# Fitting an antibody to HupF

An arginine projects from a strand of the Desulfobulbaceae hydrogenase assembly protein HupF, a positive charge in an otherwise largely acidic site. In the starting antibody Fv, it forms a salt bridge with a heavy-chain glutamate. All structures and outcomes here are computed, not measured: each effect comes from comparing predicted interfaces.

Target: MCLAIPLQVRDLKYEEEGAEPSVAVVAGAGISKEIRLDMVDRLPEPGEYVIVHAGFAIHTLSAEEAEQNLGLLRAMAESLAKAGQLPEILPE

Starting design: VH: EVQLQESGAELMKPGASVKISCKATGYNFKILNIEWIKQRPGHSLEWIGEINNFLAEEYYNEKVKGKVTFTADASSNTAYMQLSSLTSEDSAVYYCARFTKYFDYWGQGTTLTVSS VL: DIELTQSPATLSVTPGDSVSLSCRASQSVRKYLHWYQQKSHESPRLLIKYISELESGIPSRFSGSGSGTDFTLSINSVETEDFGVYFCQQRSHSRTTFGGGTKLDIK

H: and L: mark the antibody's heavy and light chains, and unprefixed residues belong to HupF. Numbering is sequential along each chain. Each candidate is made from the template, the best design so far.

## Candidate 1

Problem: Do tyrosine in place of H:Phe99 and histidine in place of L:Ser94 disrupt association with HupF?

Solution: No, predicted association is about the same, and the template stays. The tyrosine's hydroxyl adds hydrogen bonds to the backbone of Pro46 and Gly47, while the histidine bonds to Arg10, replacing a backbone-to-backbone link. Losses elsewhere, including bonds to Glu45, may offset the gain.

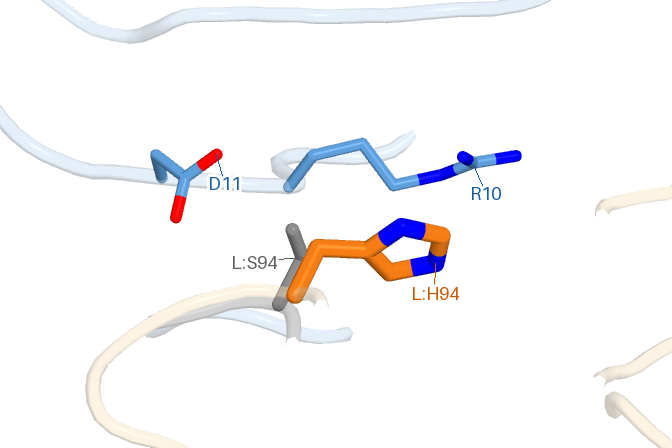
Histidine in place of L:Ser94 near Arg10 and Asp11, with the old side chain gray, the new one orange and target residues blue. The close-ups each come from a single predicted structure, whose polar contacts are dashed; the text goes by what most predictions agree on, which may be fewer bonds.

## Candidate 2

Problem: Claim: glutamate in place of H:Tyr59, leucine in place of H:Phe99 and asparagine in place of L:Ser92 make a better binder. Agree or disagree?

Solution: Disagree; predicted binding is far worse. The substitutions remove aromatic rings that rest against Arg10 and Gly47. That packing may matter, but the candidate cannot be placed reliably, so its contacts are unknown.

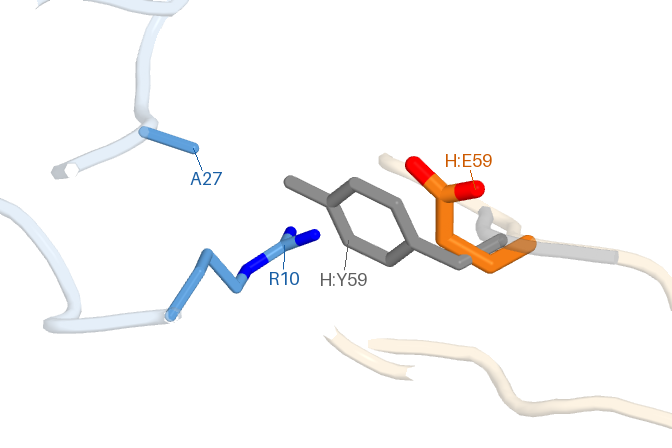
Glutamate in place of H:Tyr59, with Arg10 and Ala27.

## Candidate 3

Problem: Should asparagine in place of L:Tyr32 and arginine in place of L:Ser94 go into affinity maturation?

Solution: No; they are predicted to undermine binding severely, and no trustworthy arrangement emerges. Possible causes are losing the ring that covers Glu45 and Pro46, and bringing another positive charge beside Arg10.

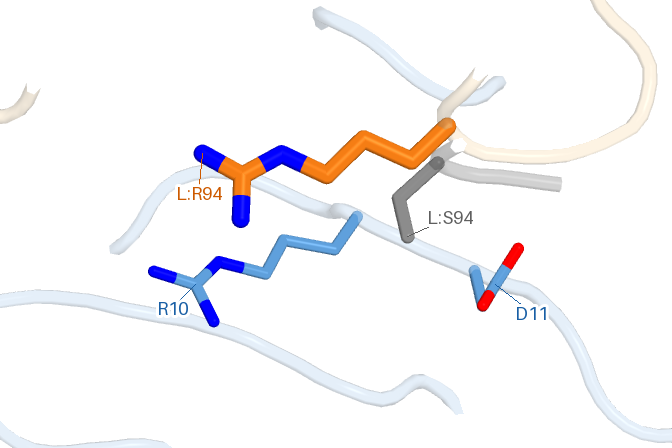
Arginine in place of L:Ser94, with Arg10 and Asp11.

## Candidate 4

Problem: Would adopting arginine in place of H:Lys101 and asparagine in place of L:His93 improve the template?

Solution: Yes, a predicted improvement, and both carry forward. The local contacts do not explain it: the lysine forms salt bridges with Glu45 and Glu48, which the arginine only grazes, and position L:93 stays peripheral. Elsewhere, H:Asn28, H:Ile31 and H:Leu32 gain contacts with the helix at Ala66 and Glu67, which may help, although H:Ile31 leaves Ala63.

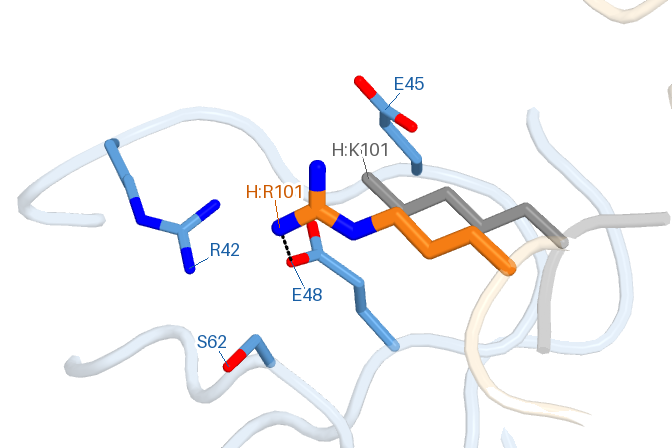
Arginine in place of H:Lys101, with Glu45 and Glu48.

## Candidate 5

Problem: Do alanine in place of H:Phe99 and phenylalanine in place of L:Tyr32 disrupt association?

Solution: Yes, predicted association is badly disrupted, and the binding geometry is uncertain. Alanine removes the ring lying on Gly47, whereas phenylalanine removes only a hydroxyl near Glu45. Glycine leaves backbone exposed for a flat ring to cover, so the alanine is the likelier cause.

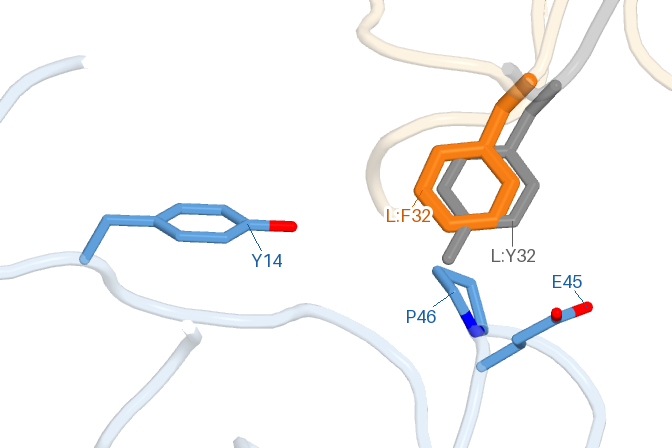
Phenylalanine in place of L:Tyr32, with Tyr14, Glu45 and Pro46.

## Candidate 6

Problem: Claim: tyrosines in place of L:Arg30 and L:Thr96 make a better binder. Agree or disagree?

Solution: Disagree; it is expected to bind far worse. L:Tyr30 still leans on Tyr14 but lacks the arginine's hydrogen bonds to Tyr14 and the Ala19 backbone. Position L:96 makes no lasting target contact either way. The heavy chain loses packing against Tyr49, Ala66 and Glu67, suggesting that added bulk disturbs how the Fv sits.

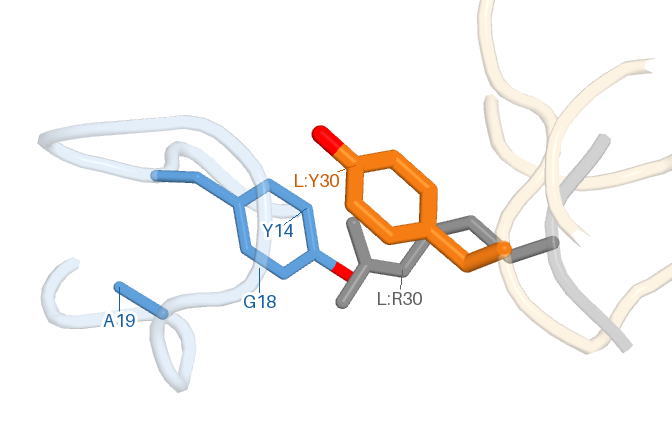
Tyrosine in place of L:Arg30, with Tyr14, Gly18 and Ala19.

## Candidate 7

Problem: Should threonine in place of H:Tyr59, leucine in place of L:Arg30 and arginine in place of L:Tyr50 go into affinity maturation?

Solution: No; computed binding falls sharply, with no dependable structure to inspect. The original residues engage Arg10, Tyr14 and Glu45, respectively. Arginine might seem to suit Glu45, but any charge attraction apparently fails to compensate for the changes as a whole.

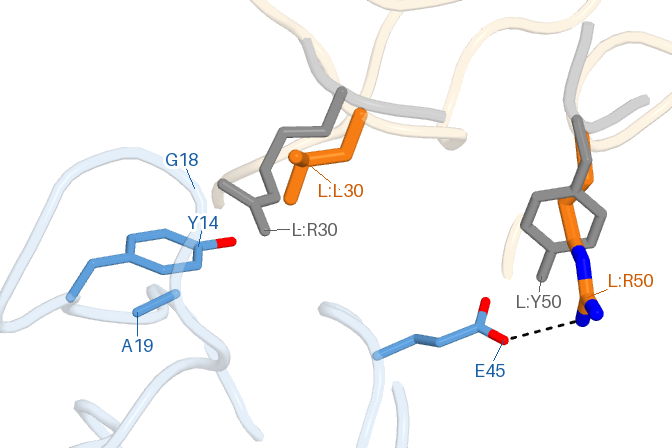
Leucine in place of L:Arg30 and arginine in place of L:Tyr50, with Tyr14 and Glu45.

## Candidate 8

Problem: Would adopting tyrosine in place of H:Leu32, phenylalanine in place of L:Tyr32 and glycine in place of L:Ser94 improve the template?

Solution: No, the predicted change is lateral, so none is kept. H:Tyr32 retains packing on Ala63 and Glu67 and adds a hydrogen bond to Glu67. L:Gly94 keeps the backbone bond to Arg10, which needs no side chain. L:Phe32 still covers Glu45 and Pro46, strengthening the suspicion against alanine in candidate 5.

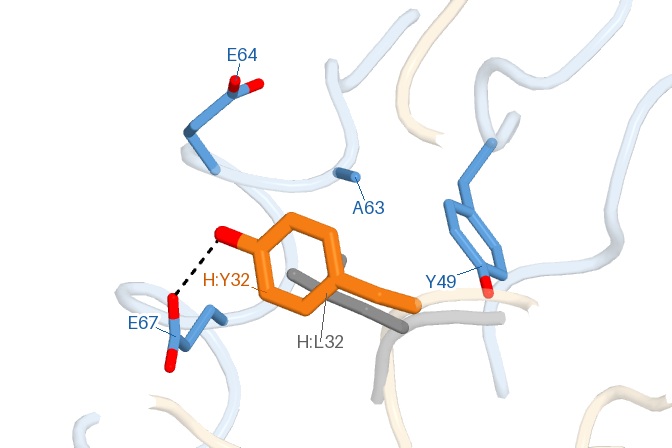
Tyrosine in place of H:Leu32, with Ala63, Glu64 and Glu67.

## Candidate 9

Problem: Do phenylalanine in place of H:Leu55 and arginine in place of L:Ser94 disrupt association?

Solution: Yes, severely in the prediction, which leaves the antibody's position unresolved. The leucine nestles among Gln8, Gly28 and Tyr49 while its backbone bonds to that of Ala29, and a rigid ring may not fit there. Arginine at L:94 also appears in candidate 3, consistent with repulsion from Arg10.

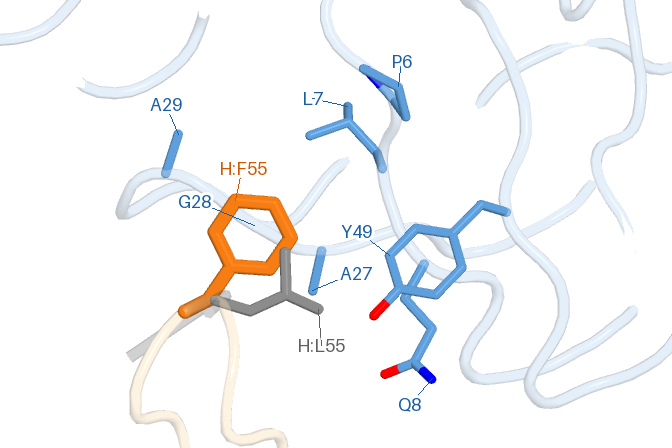
Phenylalanine in place of H:Leu55, with Gln8, Gly28, Ala29 and Tyr49.

## Candidate 10

Problem: Claim: threonine in place of H:Glu57 and histidine in place of L:Arg30 make a better binder. Agree or disagree?

Solution: Agree; it is predicted to bind better and becomes the template. Yet threonine gives up hydrogen bonds to the Ala29 and Gly30 backbone, and histidine keeps only the packing on Tyr14. H:Arg101 now rests on Glu48, while H:Leu32 leaves Glu67. These contacts offer no clear explanation, but they suggest that losing L:Arg30's hydrogen bonds does not alone account for candidate 6.

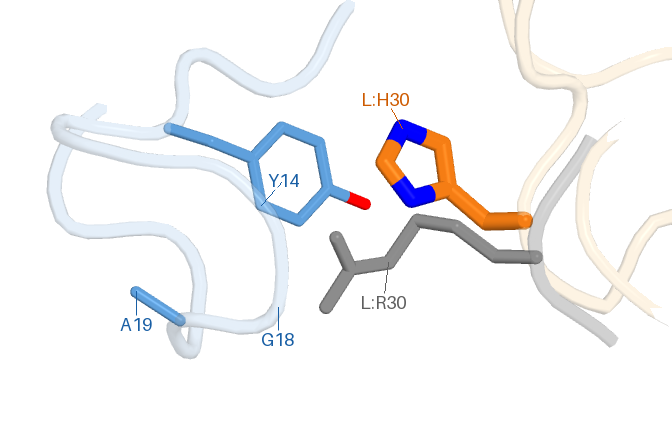
Histidine in place of L:Arg30, with Tyr14, Gly18 and Ala19.

## Candidate 11

Problem: Should valine in place of H:Asn52, threonine in place of H:Leu55 and tryptophan in place of L:Tyr50 go into affinity maturation?

Solution: No; modelled binding is far weaker, and the new contacts cannot be read with confidence. Valine cannot reproduce the asparagine's hydrogen bond to Tyr49, threonine offers less nonpolar surface than leucine, and tryptophan has no hydroxyl for Glu45. Any of these could contribute.

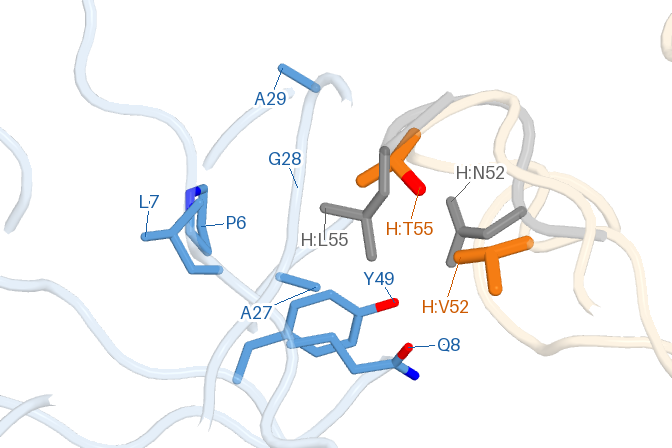
Threonine in place of H:Leu55 and valine in place of H:Asn52, with Gln8, Gly28 and Tyr49.

## Candidate 12

Problem: Would adopting phenylalanines in place of H:Ile31 and H:Leu32, with alanine in place of L:Thr96, improve the template?

Solution: Yes, a computed improvement, and all three carry forward. H:Phe31 keeps its backbone bond to Tyr49 and its packing on Glu67, trading Ala66 and Leu73 for Leu70. H:Phe32 reaches beyond Ala63 to Glu64 and Glu67. Broad rings plausibly suit this helix, where even glutamates offer nonpolar stems. L:Ala96 stays off the target, and L:Ser28 gains a hydrogen bond to Glu17. No single substitution can take the credit.

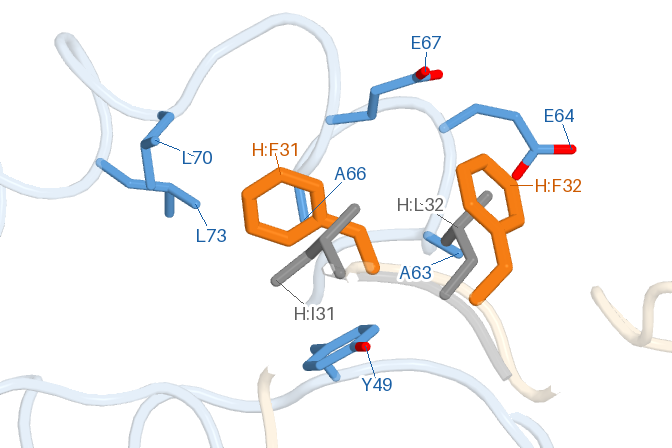
Phenylalanines in place of H:Ile31 and H:Leu32, with Tyr49, Ala63, Glu64, Glu67 and Leu70.

## Candidate 13

Problem: Do aspartate in place of H:Asn53 and alanine in place of L:Ser92 disrupt association?

Solution: No, predicted association is essentially unaffected, and the template stays. Before and after, H:53 has no stable target partner and L:92 only brushes Asp11 and Pro46, so both probably contribute little.

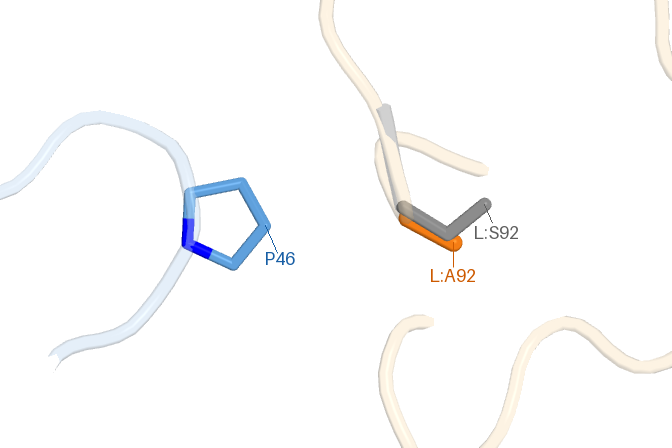
Alanine in place of L:Ser92, with Pro46.

## Candidate 14

Problem: Claim: aspartate in place of H:Leu55, asparagine in place of H:Phe99 and serine in place of L:Arg91 make a better binder. Agree or disagree?

Solution: Disagree; predicted binding is far worse. Serine removes a like charge near Arg10, but aspartate loses the leucine's packing and backbone bond, and asparagine leaves Gly47. The antibody shifts, and H:Asn28 and H:Phe31 lose their bonds to Glu67 and Tyr49. Making hydrophobic contacts polar probably outweighs any electrostatic relief.

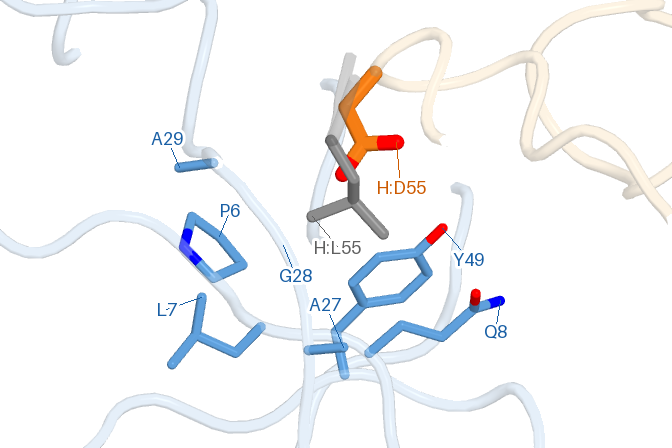
Aspartate in place of H:Leu55, with Gln8, Gly28, Ala29 and Tyr49.

## Candidate 15

Problem: Should tryptophan in place of H:Tyr27, arginine in place of H:Tyr59 and glutamate in place of L:Ser28 go into affinity maturation?

Solution: No; they are expected to undermine binding greatly, and no convincing complex results. H:Tyr27 only skims Glu67, but H:Tyr59 lies against Arg10 and L:Ser28 bonds to Glu17. Both of those contacts would become like-charge pairs, a plausible cause.

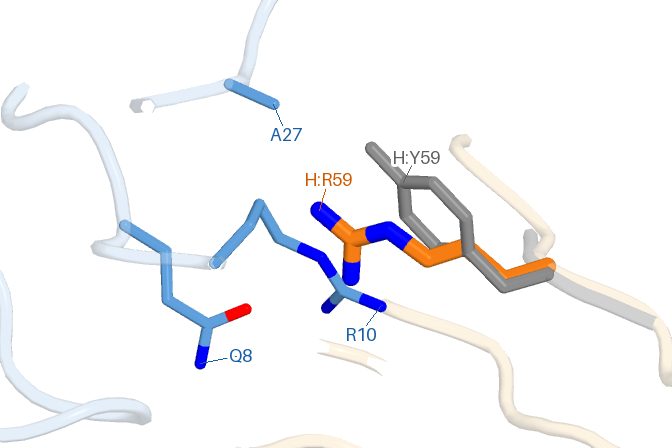
Arginine in place of H:Tyr59, laid onto the template's pose, with Gln8, Arg10 and Ala27.

## Candidate 16

Problem: Would adopting tyrosine in place of H:Asn28 and glutamine in place of L:Asn93 improve the template?

Solution: No, a predicted setback. The tyrosine preserves the backbone bond and packing with Glu67, and the glutamine remains at the fringe of Arg10 and Asp11. L:Ser94 exchanges one hydrogen bond to Arg10 for another. Such similar contacts leave the decline unexplained.

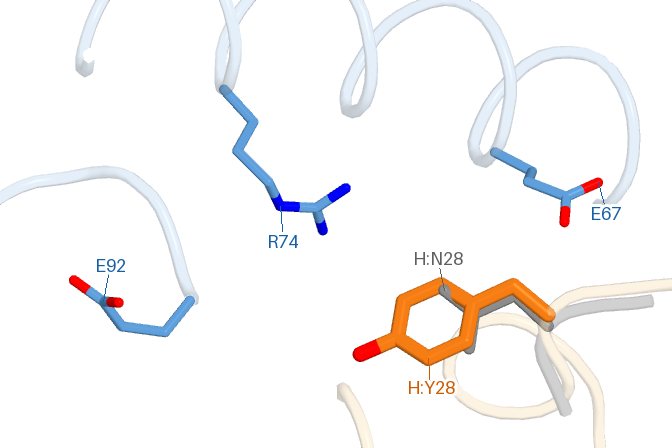
Tyrosine in place of H:Asn28, with Glu67, Arg74 and Glu92.

## Candidate 17

Problem: Do glutamine in place of H:Asn52, methionine in place of H:Thr57 and tryptophan in place of H:Thr100 disrupt association?

Solution: Yes, predicted association weakens. Glutamine keeps the bond to Tyr49. Where the threonines hardly reach the target, methionine meets Gln8, Ala27 and Gly28, and tryptophan meets Tyr49 and Ala63. However, H:Phe31 moves from Glu67 toward Tyr49 and H:Phe54 loses Tyr49, so the added bulk may displace useful packing.

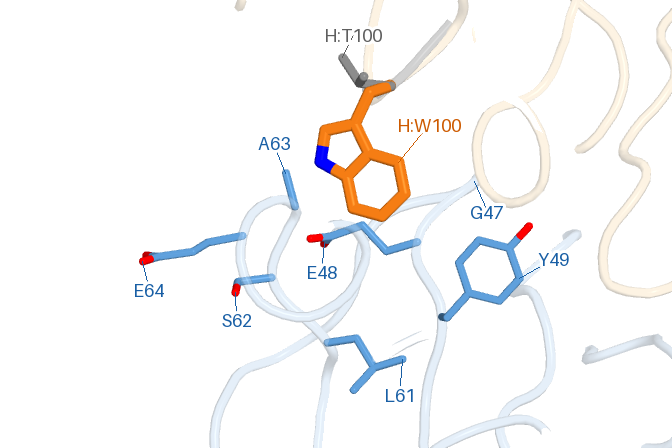
Tryptophan in place of H:Thr100, with Gly47, Tyr49, Ala63 and Glu64.

## What HupF wants from a binder

The best design is candidate 12, which also carries the substitutions of candidates 4 and 10. It is predicted to bind far better than the starting design, with a confidently modelled interface.

Final design: VH: EVQLQESGAELMKPGASVKISCKATGYNFKFFNIEWIKQRPGHSLEWIGEINNFLATEYYNEKVKGKVTFTADASSNTAYMQLSSLTSEDSAVYYCARFTRYFDYWGQGTTLTVSS VL: DIELTQSPATLSVTPGDSVSLSCRASQSVHKYLHWYQQKSHESPRLLIKYISELESGIPSRFSGSGSGTDFTLSINSVETEDFGVYFCQQRSNSRATFGGGTKLDIK

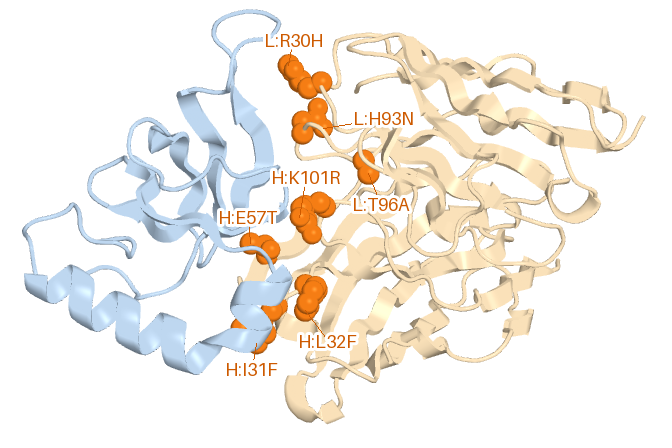
The final complex, with HupF pale blue, the antibody pale orange and side chains that differ from the start as orange spheres.

The predictions favor phenylalanines at H:31 and H:32 against the helix, leucine at H:55 beside Tyr49, and aromatic rings at H:59 on Arg10, H:99 on Gly47 and L:32 on Glu45 and Pro46. Polar partners complete the interface: H:Glu50 and the L:Ser94 backbone for Arg10, H:Asn33 for Gln8, H:Asn52 for Tyr49, L:Ser28 for Glu17, and L:Lys31 and L:Tyr50 for Glu45. H:Thr57, H:Arg101, L:His30, L:Asn93 and L:Ala96 accompany predicted gains for less clear reasons.

The predictions disfavor like charges beside Arg10 or Glu17, nonaromatic residues at H:59 and H:99, polar or larger residues at H:55, and possibly bulk at L:96 and H:100. Because every candidate combines substitutions, each of these preferences remains an inference.